Mutating an antibody Fv against a DUF2283 domain-containing protein

The target is a DUF2283 domain-containing protein from Archaea: MKVTYDPEADIIYMVLRDGEVYDSREENEDIRLEYDKEGQLIGIEIMNARANLIAAIAKEISREINNALQTR

The starting Fv, with its heavy chain (HC) and light chain (LC) each numbered sequentially: VH: QVQLKESGPGLVAPSQSLSITCTVSGLPSLSGDWNWVRQPPGKGLEWLGMILYFGLTAYNSTLKSRLSISKDNSKSQIFLKMNSLQTIDDARYYCVREKGRGRAFDYWGQGTLVTVSA VL: QAVVTQESALTTSPGETVTLTCRSSTGAVTTGNYANWVQEKPDHLFTGLIGATSNRVPGVPARFSGSLIGDKAALTITGAQTEDEAIYFCALLYNIDLVFGGGTKLTVL

This is the structural model for those sequences.
Amino acid sequence: MKVTYDPEADIIYMVLRDGEVYDSREENEDIRLEYDKEGQLIGIEIMNARANLIAAIAKEISREINNALQTR
Amino acid sequence: QVQLKESGPGLVAPSQSLSITCTVSGLPSLSGDWNWVRQPPGKGLEWLGMILYFGLTAYNSTLKSRLSISKDNSKSQIFLKMNSLQTIDDARYYCVREKGRGRAFDYWGQGTLVTVSA
Amino acid sequence: QAVVTQESALTTSPGETVTLTCRSSTGAVTTGNYANWVQEKPDHLFTGLIGATSNRVPGVPARFSGSLIGDKAALTITGAQTEDEAIYFCALLYNIDLVFGGGTKLTVL
Repeated sequence: MKVTYDPEADIIYMVLRDGEVYDSREENEDIRLEYDKEGQLIGIEIMNARANLIAAIAKEISREINNALQTR
Repeated sequence: QVQLKESGPGLVAPSQSLSITCTVSGLPSLSGDWNWVRQPPGKGLEWLGMILYFGLTAYNSTLKSRLSISKDNSKSQIFLKMNSLQTIDDARYYCVREKGRGRAFDYWGQGTLVTVSA
Repeated sequence: QAVVTQESALTTSPGETVTLTCRSSTGAVTTGNYANWVQEKPDHLFTGLIGATSNRVPGVPARFSGSLIGDKAALTITGAQTEDEAIYFCALLYNIDLVFGGGTKLTVL
């Protein structure tokens, strides 16, 4: 599996296997799945990558900080 | 400034193959997804296919058996190969960039005219 | 194969608001079709205007806007200008296939 990031487009790409796309499915507005002719997943695209990744991490960090402060 | 320039043979004999090179300048890498689009004389646009940033390809379902798209990141070039040309394939061929699938065609080449003639 | 249909021609005047439409043969156009709008001027000068239904390409004048209206994608030019006289193509994404409409010739008189 290869993971790459395009900083201009702000897209994380995950390539499971090289090949041709025969079917493409949008899981939501920011996640697209690419499938080959056998229906196997060969690519994952995460758009708005900074917002999607950083927001999730920031939320978890805030939760842990709040939990730690409540035990003081 | 980003510029896309297509270079092709101009004239192709029937049943032969077409090879077109898109050379990209002003963009430090081949960021985005790269499409080939053609316009027959006096007609509208037809999408041929694309190569995604990470190298996966997708093709127009009606033409896919004749098409091959590739790229060379080190040369900033995108390639179209099309087999078994006929006069119906007369068109101006364009390379076109988008930042993600369906997220706008923000850079267009000037196009290169291809004529299929005996 | 899906067919994408546009008005063949529209006429407007400077300062007027005009709306071009883009219809799908498969049903209502949705955000999942990622409607794109492209302008063609002489000689073969193509400029992308809108992607993903409503996202304006940087540098495109604010008078151009994209939306879904009823079952169609729409390009609205608010306060048309004489330089907006051009052919406008829409494109809809159907799974892996991108399908262009036939184009609308906009005349500004």

All structures and binding outcomes here are computed predictions, not measurements.

Trial 1. Problem: Describe the change in predicted affinity resulting from HC Y53L. Solution: Predicted affinity falls. In the starting design, this CDR-H2 tyrosine rests against target D6 and Y13. With leucine, the model yields no reliable pose, so there are no new contacts to compare. The ring may help seat the loop among its present neighbors. The starting design remains the running best.

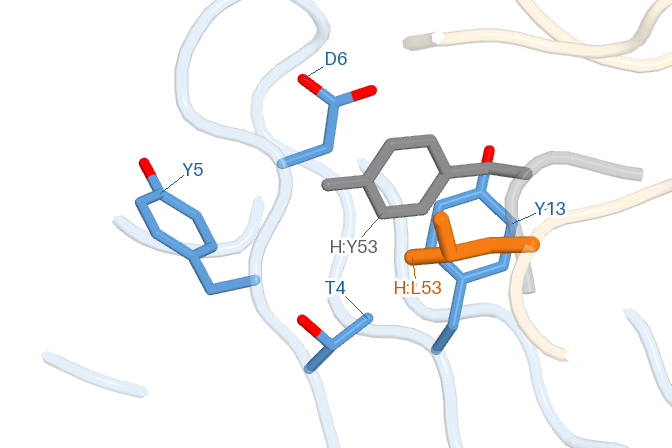
HC Y53L beside target T4, D6 and Y13, with the old side chain in gray, the new one in orange and target residues in blue. In every panel, a dashed line is a polar contact in that particular model; only those that persist from model to model count as bonds in the text.

Trial 2. Problem: True or false: relative to the running best, HC F54L is predicted to favor binding to the target. Solution: True. The CDR-H2 phenylalanine lies against target Y13, M14, V15, G43 and E45. Leucine keeps Y13 and V15 and trades the others for target K2 and T4, while HC L56 also reaches target V15. A flexible aliphatic side chain may fit these strands better than a rigid ring. HC F54L is carried forward.

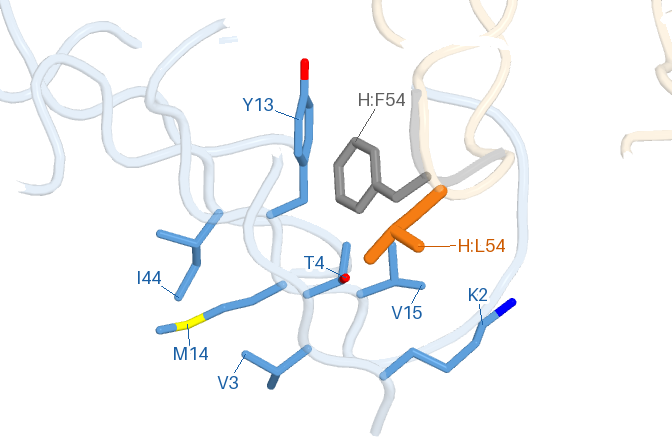
HC F54L among target K2, T4, Y13, M14 and V15.

Trial 3. Problem: What does HC R101Y do to predicted binding? Solution: It weakens it sharply. This CDR-H3 arginine forms a salt bridge with target E34 and a hydrogen bond with S24, despite lying against the positive target R32. The tyrosine variant cannot be placed with confidence. A neutral ring cannot supply the salt bridge, which probably matters more than the nearby repulsion. The arginine stays.

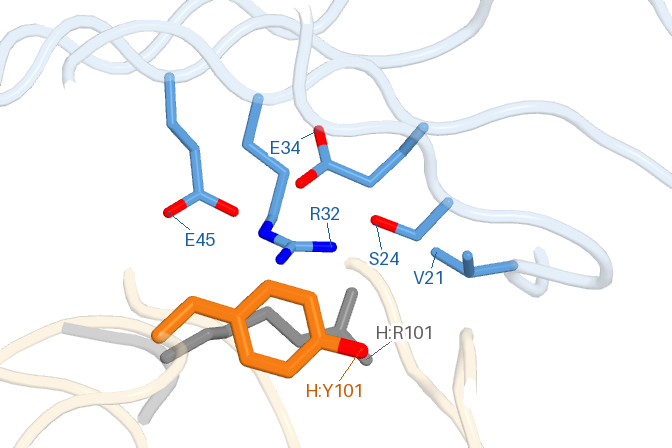
HC R101Y near target S24, R32 and E34.

Trial 4. Problem: Determine whether the HC G100N variant is predicted to retain, exceed or fall short of the binding of the running best. Solution: It falls short. The CDR-H3 glycine only grazes target I11. Asparagine packs against it and hydrogen-bonds to target R32 and E45, and the HC R101 backbone also bonds to R32. Elsewhere, however, HC D33 loses its hydrogen bond to target Y13, HC Y53 leaves target T4, and HC L54 leaves target K2. Like charges also draw together: HC D33 with target E45, and HC R103 with target R32. These costs seem to outweigh the local gains, and the glycine is kept.

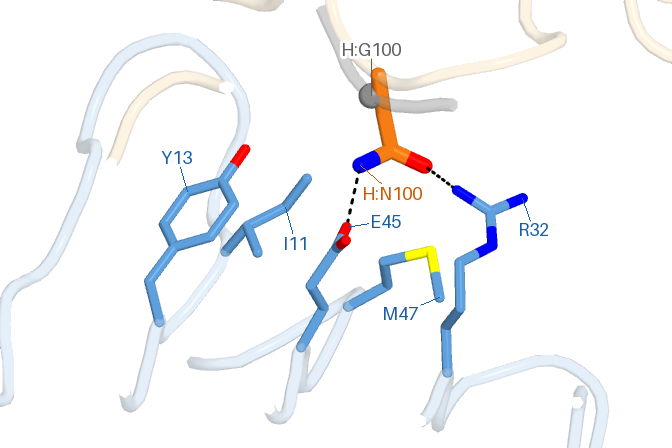
HC G100N with target I11, R32 and E45.

Trial 5. Problem: Would you expect HC S31Q to loosen this binder's modelled hold on the target? Solution: No, it tightens it. The CDR-H1 serine hydrogen-bonds to target D6 and E8. Glutamine simply leans on D6, and the HC G32 backbone loses its bond to D6 as well. In exchange, HC D33 packs against target Y13, and HC L54 adds target V3 and M14. The benefit may therefore be indirect, with hydrogen bonds at an acidic edge traded for closer packing on the strands. The running best is now HC S31Q/F54L.

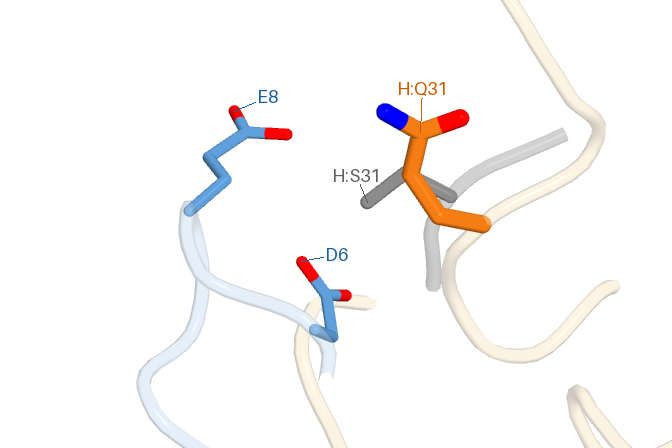
HC S31Q next to target D6 and E8.

Trial 6. Problem: Describe the change in predicted affinity resulting from HC Q31H. Solution: Predicted affinity falls steeply. Where glutamine touches only target D6, histidine contacts Y5 and D6 and hydrogen-bonds to T4 and the Y5 backbone. But target Y13 loses its hydrogen bond and packing with HC D33, along with its contact with HC Y53. Histidine plausibly gains its new partners by drawing the binder away from a more valuable one. Glutamine stays.

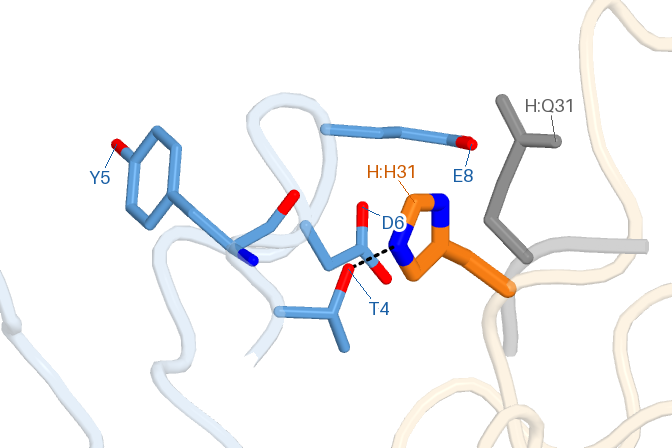
HC Q31H alongside target T4, Y5 and D6.

Trial 7. Problem: True or false: relative to the running best, LC I96F is predicted to favor binding to the target. Solution: False; it is predicted to disfavor binding strongly. The CDR-L3 isoleucine sits against target V21 and D23, whereas phenylalanine leaves the complex without a dependable pose. The larger ring may not fit against this strand, though there are no modelled contacts to confirm that. The mutation is dropped.

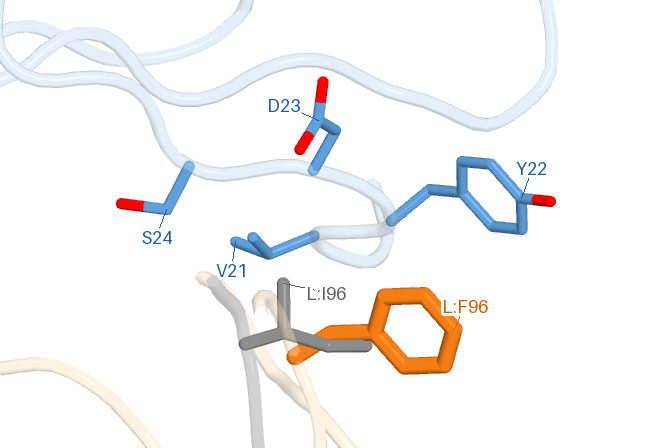
LC I96F by target V21, Y22 and D23.

Trial 8. Problem: What does LC N95S do to predicted binding? Solution: Nothing notable; it holds about steady. The CDR-L3 asparagine hydrogen-bonds to target D23 and the backbone of S24. Serine makes both bonds too, giving up only some packing against S24. This position appears to need a small polar group more than an amide in particular. The running best keeps asparagine.

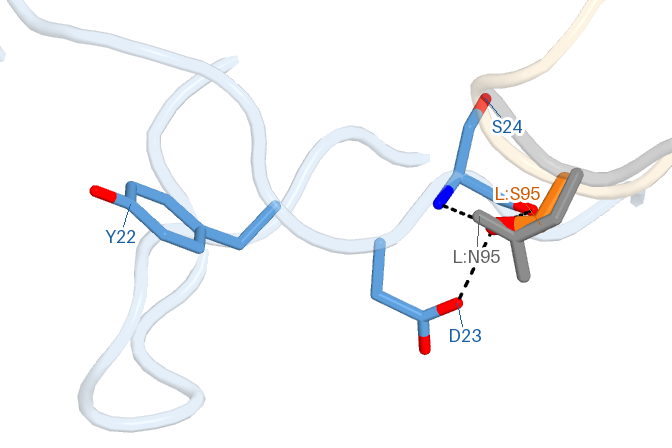
LC N95S facing target D23 and S24.

Trial 9. Problem: Determine whether the HC D106Y variant is predicted to retain, exceed or fall short of the binding of the running best. Solution: It falls far short. The CDR-H3 aspartate lies close to target E8, another negative charge, and tyrosine replaces that repulsion with packing. HC R97 gains a salt bridge to target D6, HC Q31 a hydrogen bond to target T4, and HC L52 a contact with target Y13. Meanwhile HC Y53 leaves target Y13, and LC I96 leaves target V21. The contacts do not readily explain so large a drop. An aspartate at the base of CDR-H3 often supports the loop's shape, and may do so here. It stays.

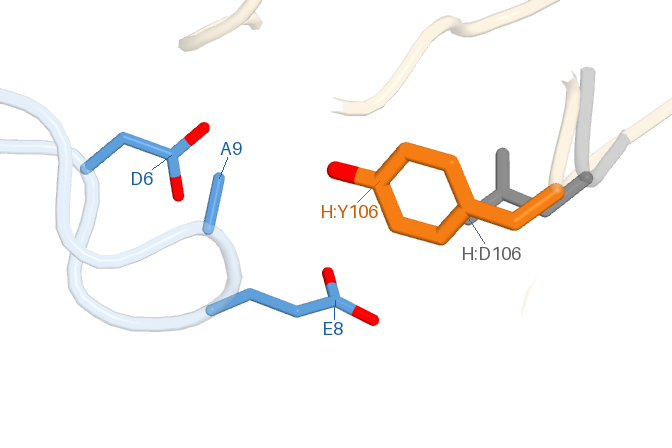
HC D106Y near target D6 and E8.

Trial 10. Problem: Would you expect HC Y53L, now made on the HC S31Q/F54L background, to loosen the modelled hold on the target? Solution: No, it tightens it. Tyrosine here touches target T4, D6 and Y13, and leucine keeps T4 and Y13. LC N95 loses its packing with target S24, and LC I96 with target V21, so the contacts alone do not account for the gain. The same mutation is unfavorable in trial 1, which suggests that leucine suits this spot once its surroundings change. Either earlier mutation, or both, could be responsible. The running best becomes HC S31Q/Y53L/F54L.

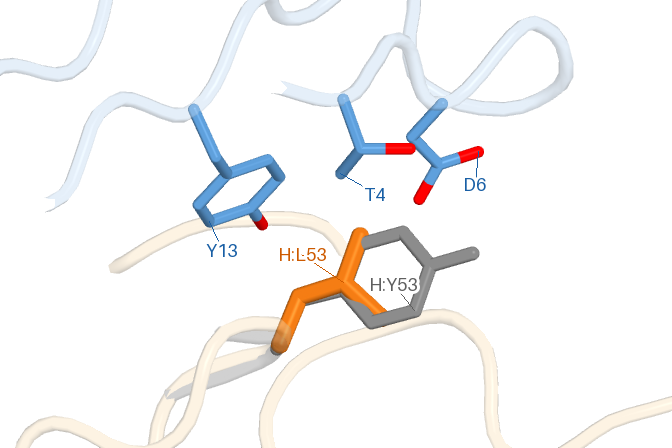
HC Y53L with target T4, D6 and Y13.

Trial 11. Problem: Describe the change in predicted affinity resulting from LC Y34H. Solution: Predicted affinity holds about steady. The CDR-L1 tyrosine packs against target E26 and hydrogen-bonds to it. Histidine does both and adds a bond to target R32. The HC L54 backbone gains a bond to target K2, while HC R103 loses one to the backbone of target E29. Either polar ring seems to serve E26, with the other changes roughly cancelling. Tyrosine is retained.

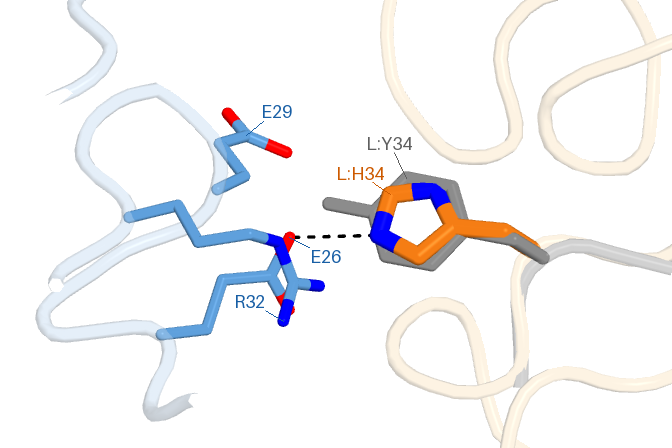
LC Y34H near target E26, E29 and R32.

Trial 12. Problem: True or false: relative to the running best, HC Y59S is predicted to favor binding to the target. Solution: False; it is predicted to disfavor binding. The CDR-H2 tyrosine lies against E20 in a target loop, and serine offers a hydrogen bond instead. HC K64 gains contact with target E20 and Y22, but HC L52 loses target E45. A bond that competes with water is probably a poor substitute for the ring's broad surface. The mutation is set aside.

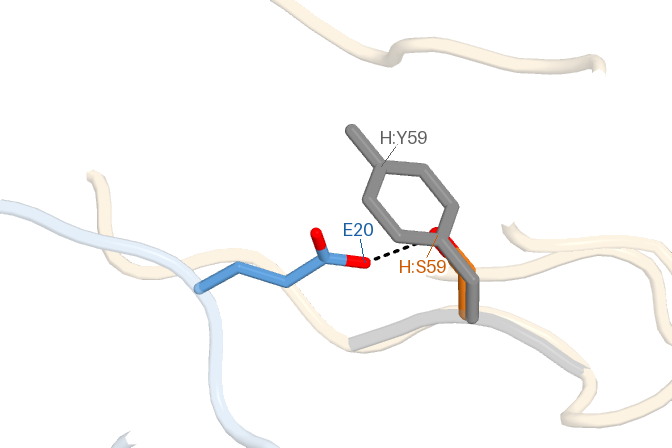
HC Y59S beside target E20.

Trial 13. Problem: What does HC L54V do to predicted binding? Solution: It weakens it. Leucine spans target K2, V3, T4, Y13, M14 and V15, while the shorter valine reaches only T4, Y13 and V15. HC L53 shifts from target T4 to D6, and packing is lost between HC D33 and target Y13 and between HC L52 and target E45. Taken with trial 2, this suggests that leucine offers the reach valine lacks without the bulk of phenylalanine. Leucine stays.

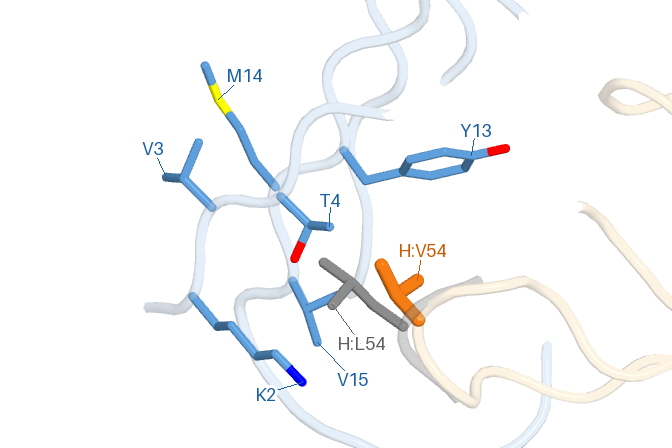
HC L54V over target K2, V3, T4, Y13, M14 and V15.

Trial 14. Problem: Determine whether the HC L52I variant is predicted to retain, exceed or fall short of the binding of the running best. Solution: It falls well short. The CDR-H2 leucine contacts target E45. Isoleucine contacts target Y13 instead, and HC D33 no longer packs there. The two side chains are equal in size, so shape is the likely cause: branching nearer the backbone may disturb the fit around Y13. The running best is unchanged.

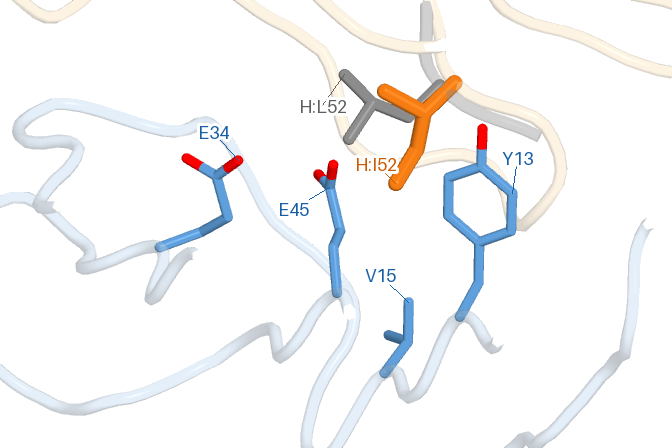
HC L52I near target Y13 and E45.

Trial 15. Problem: Would you expect HC R101H to loosen this binder's modelled hold on the target? Solution: Yes, it loosens. Histidine replaces the repulsion from target R32 with packing and a hydrogen bond, but forfeits arginine's salt bridge to target E34 and bond to S24. HC L52 also loses target E45, and HC R103 its bond to the target E29 backbone. As in trial 3, a largely neutral ring seems unable to stand in for a long, positive side chain. Arginine is kept.

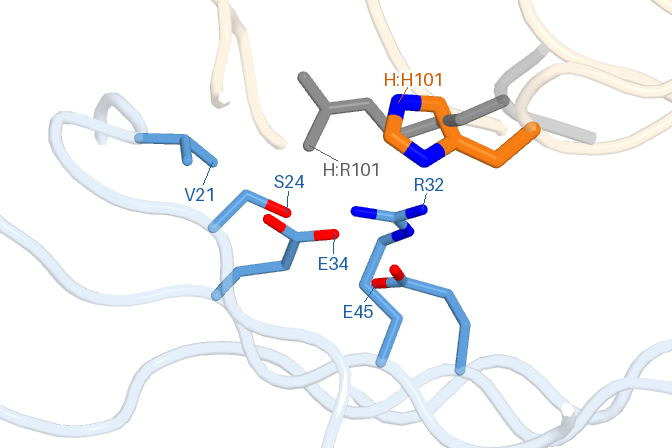
HC R101H among target S24, R32 and E34.

Trial 16. Problem: Describe the change in predicted affinity resulting from HC G32A. Solution: Predicted affinity drops sharply. The CDR-H1 glycine just brushes target D6, and alanine makes no consistent target contact. HC K99 gains salt bridges to target D6 and E8, and HC Q31 bonds to the target Y5 backbone. However, HC D33 loses both its hydrogen bond and its packing with target Y13, and HC L52 leaves target E45. Glycine may permit a backbone shape or close approach that positions neighboring HC D33. It stays.

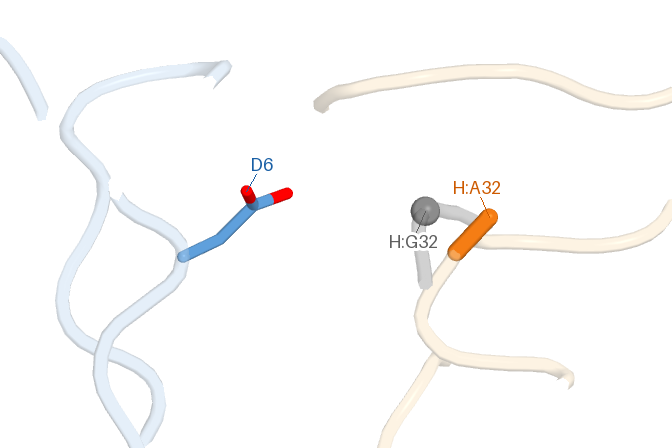
HC G32A next to target D6.

The best design overall is HC S31Q/Y53L/F54L, which has a confidently modelled interface and is predicted to bind far better than the start: VH: QVQLKESGPGLVAPSQSLSITCTVSGLPSLQGDWNWVRQPPGKGLEWLGMILLLGLTAYNSTLKSRLSISKDNSKSQIFLKMNSLQTIDDARYYCVREKGRGRAFDYWGQGTLVTVSA VL: QAVVTQESALTTSPGETVTLTCRSSTGAVTTGNYANWVQEKPDHLFTGLIGATSNRVPGVPARFSGSLIGDKAALTITGAQTEDEAIYFCALLYNIDLVFGGGTKLTVL

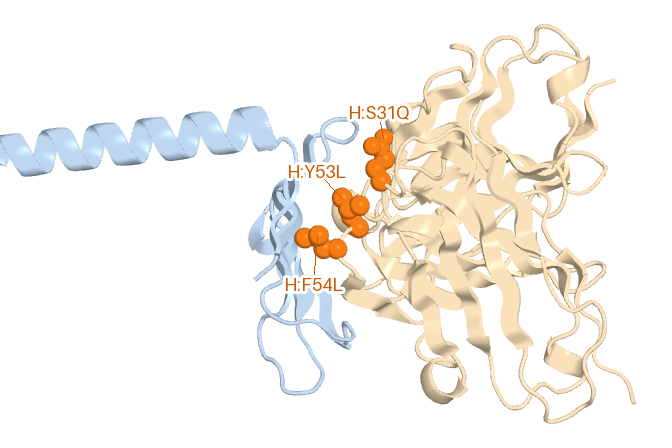
The final complex, with the target in pale blue, the binder in pale orange and the side chains that differ from the start as orange spheres.

What does this target want from a binder? The predictions favor close packing on the strands around target Y13. Leucines at HC 53 and 54 cover this surface, HC D33 both packs against Y13 and hydrogen-bonds to it, and HC L52 meets target E45. Leucine at HC 53 helps only with HC S31Q/F54L in place. Glutamine is preferred at HC 31, though it has no steady target contact in the final model. Further along, HC L56 nestles among target V15, V21 and I42, and HC T57 pairs backbone to backbone with target G19 and V21; neither position is varied here.

Around that core, the models favor arginine at HC 101 for target E34 and S24, with HC R97 forming another salt bridge to target E8. They also favor tyrosine at HC 59 against target E20, isoleucine over phenylalanine at LC 96, a small hydrogen-bonding side chain at LC 95 for target D23 and S24, and a polar ring at LC 34 for target E26.

The predictions argue against replacing the glycines at HC 32 and 100, putting beta-branched side chains at HC 52 or 54, and swapping HC R101 or D106 for a ring just to relieve a like-charge pairing. Above all, they discourage new hydrogen bonds or salt bridges that come at the expense of HC D33's contact with target Y13.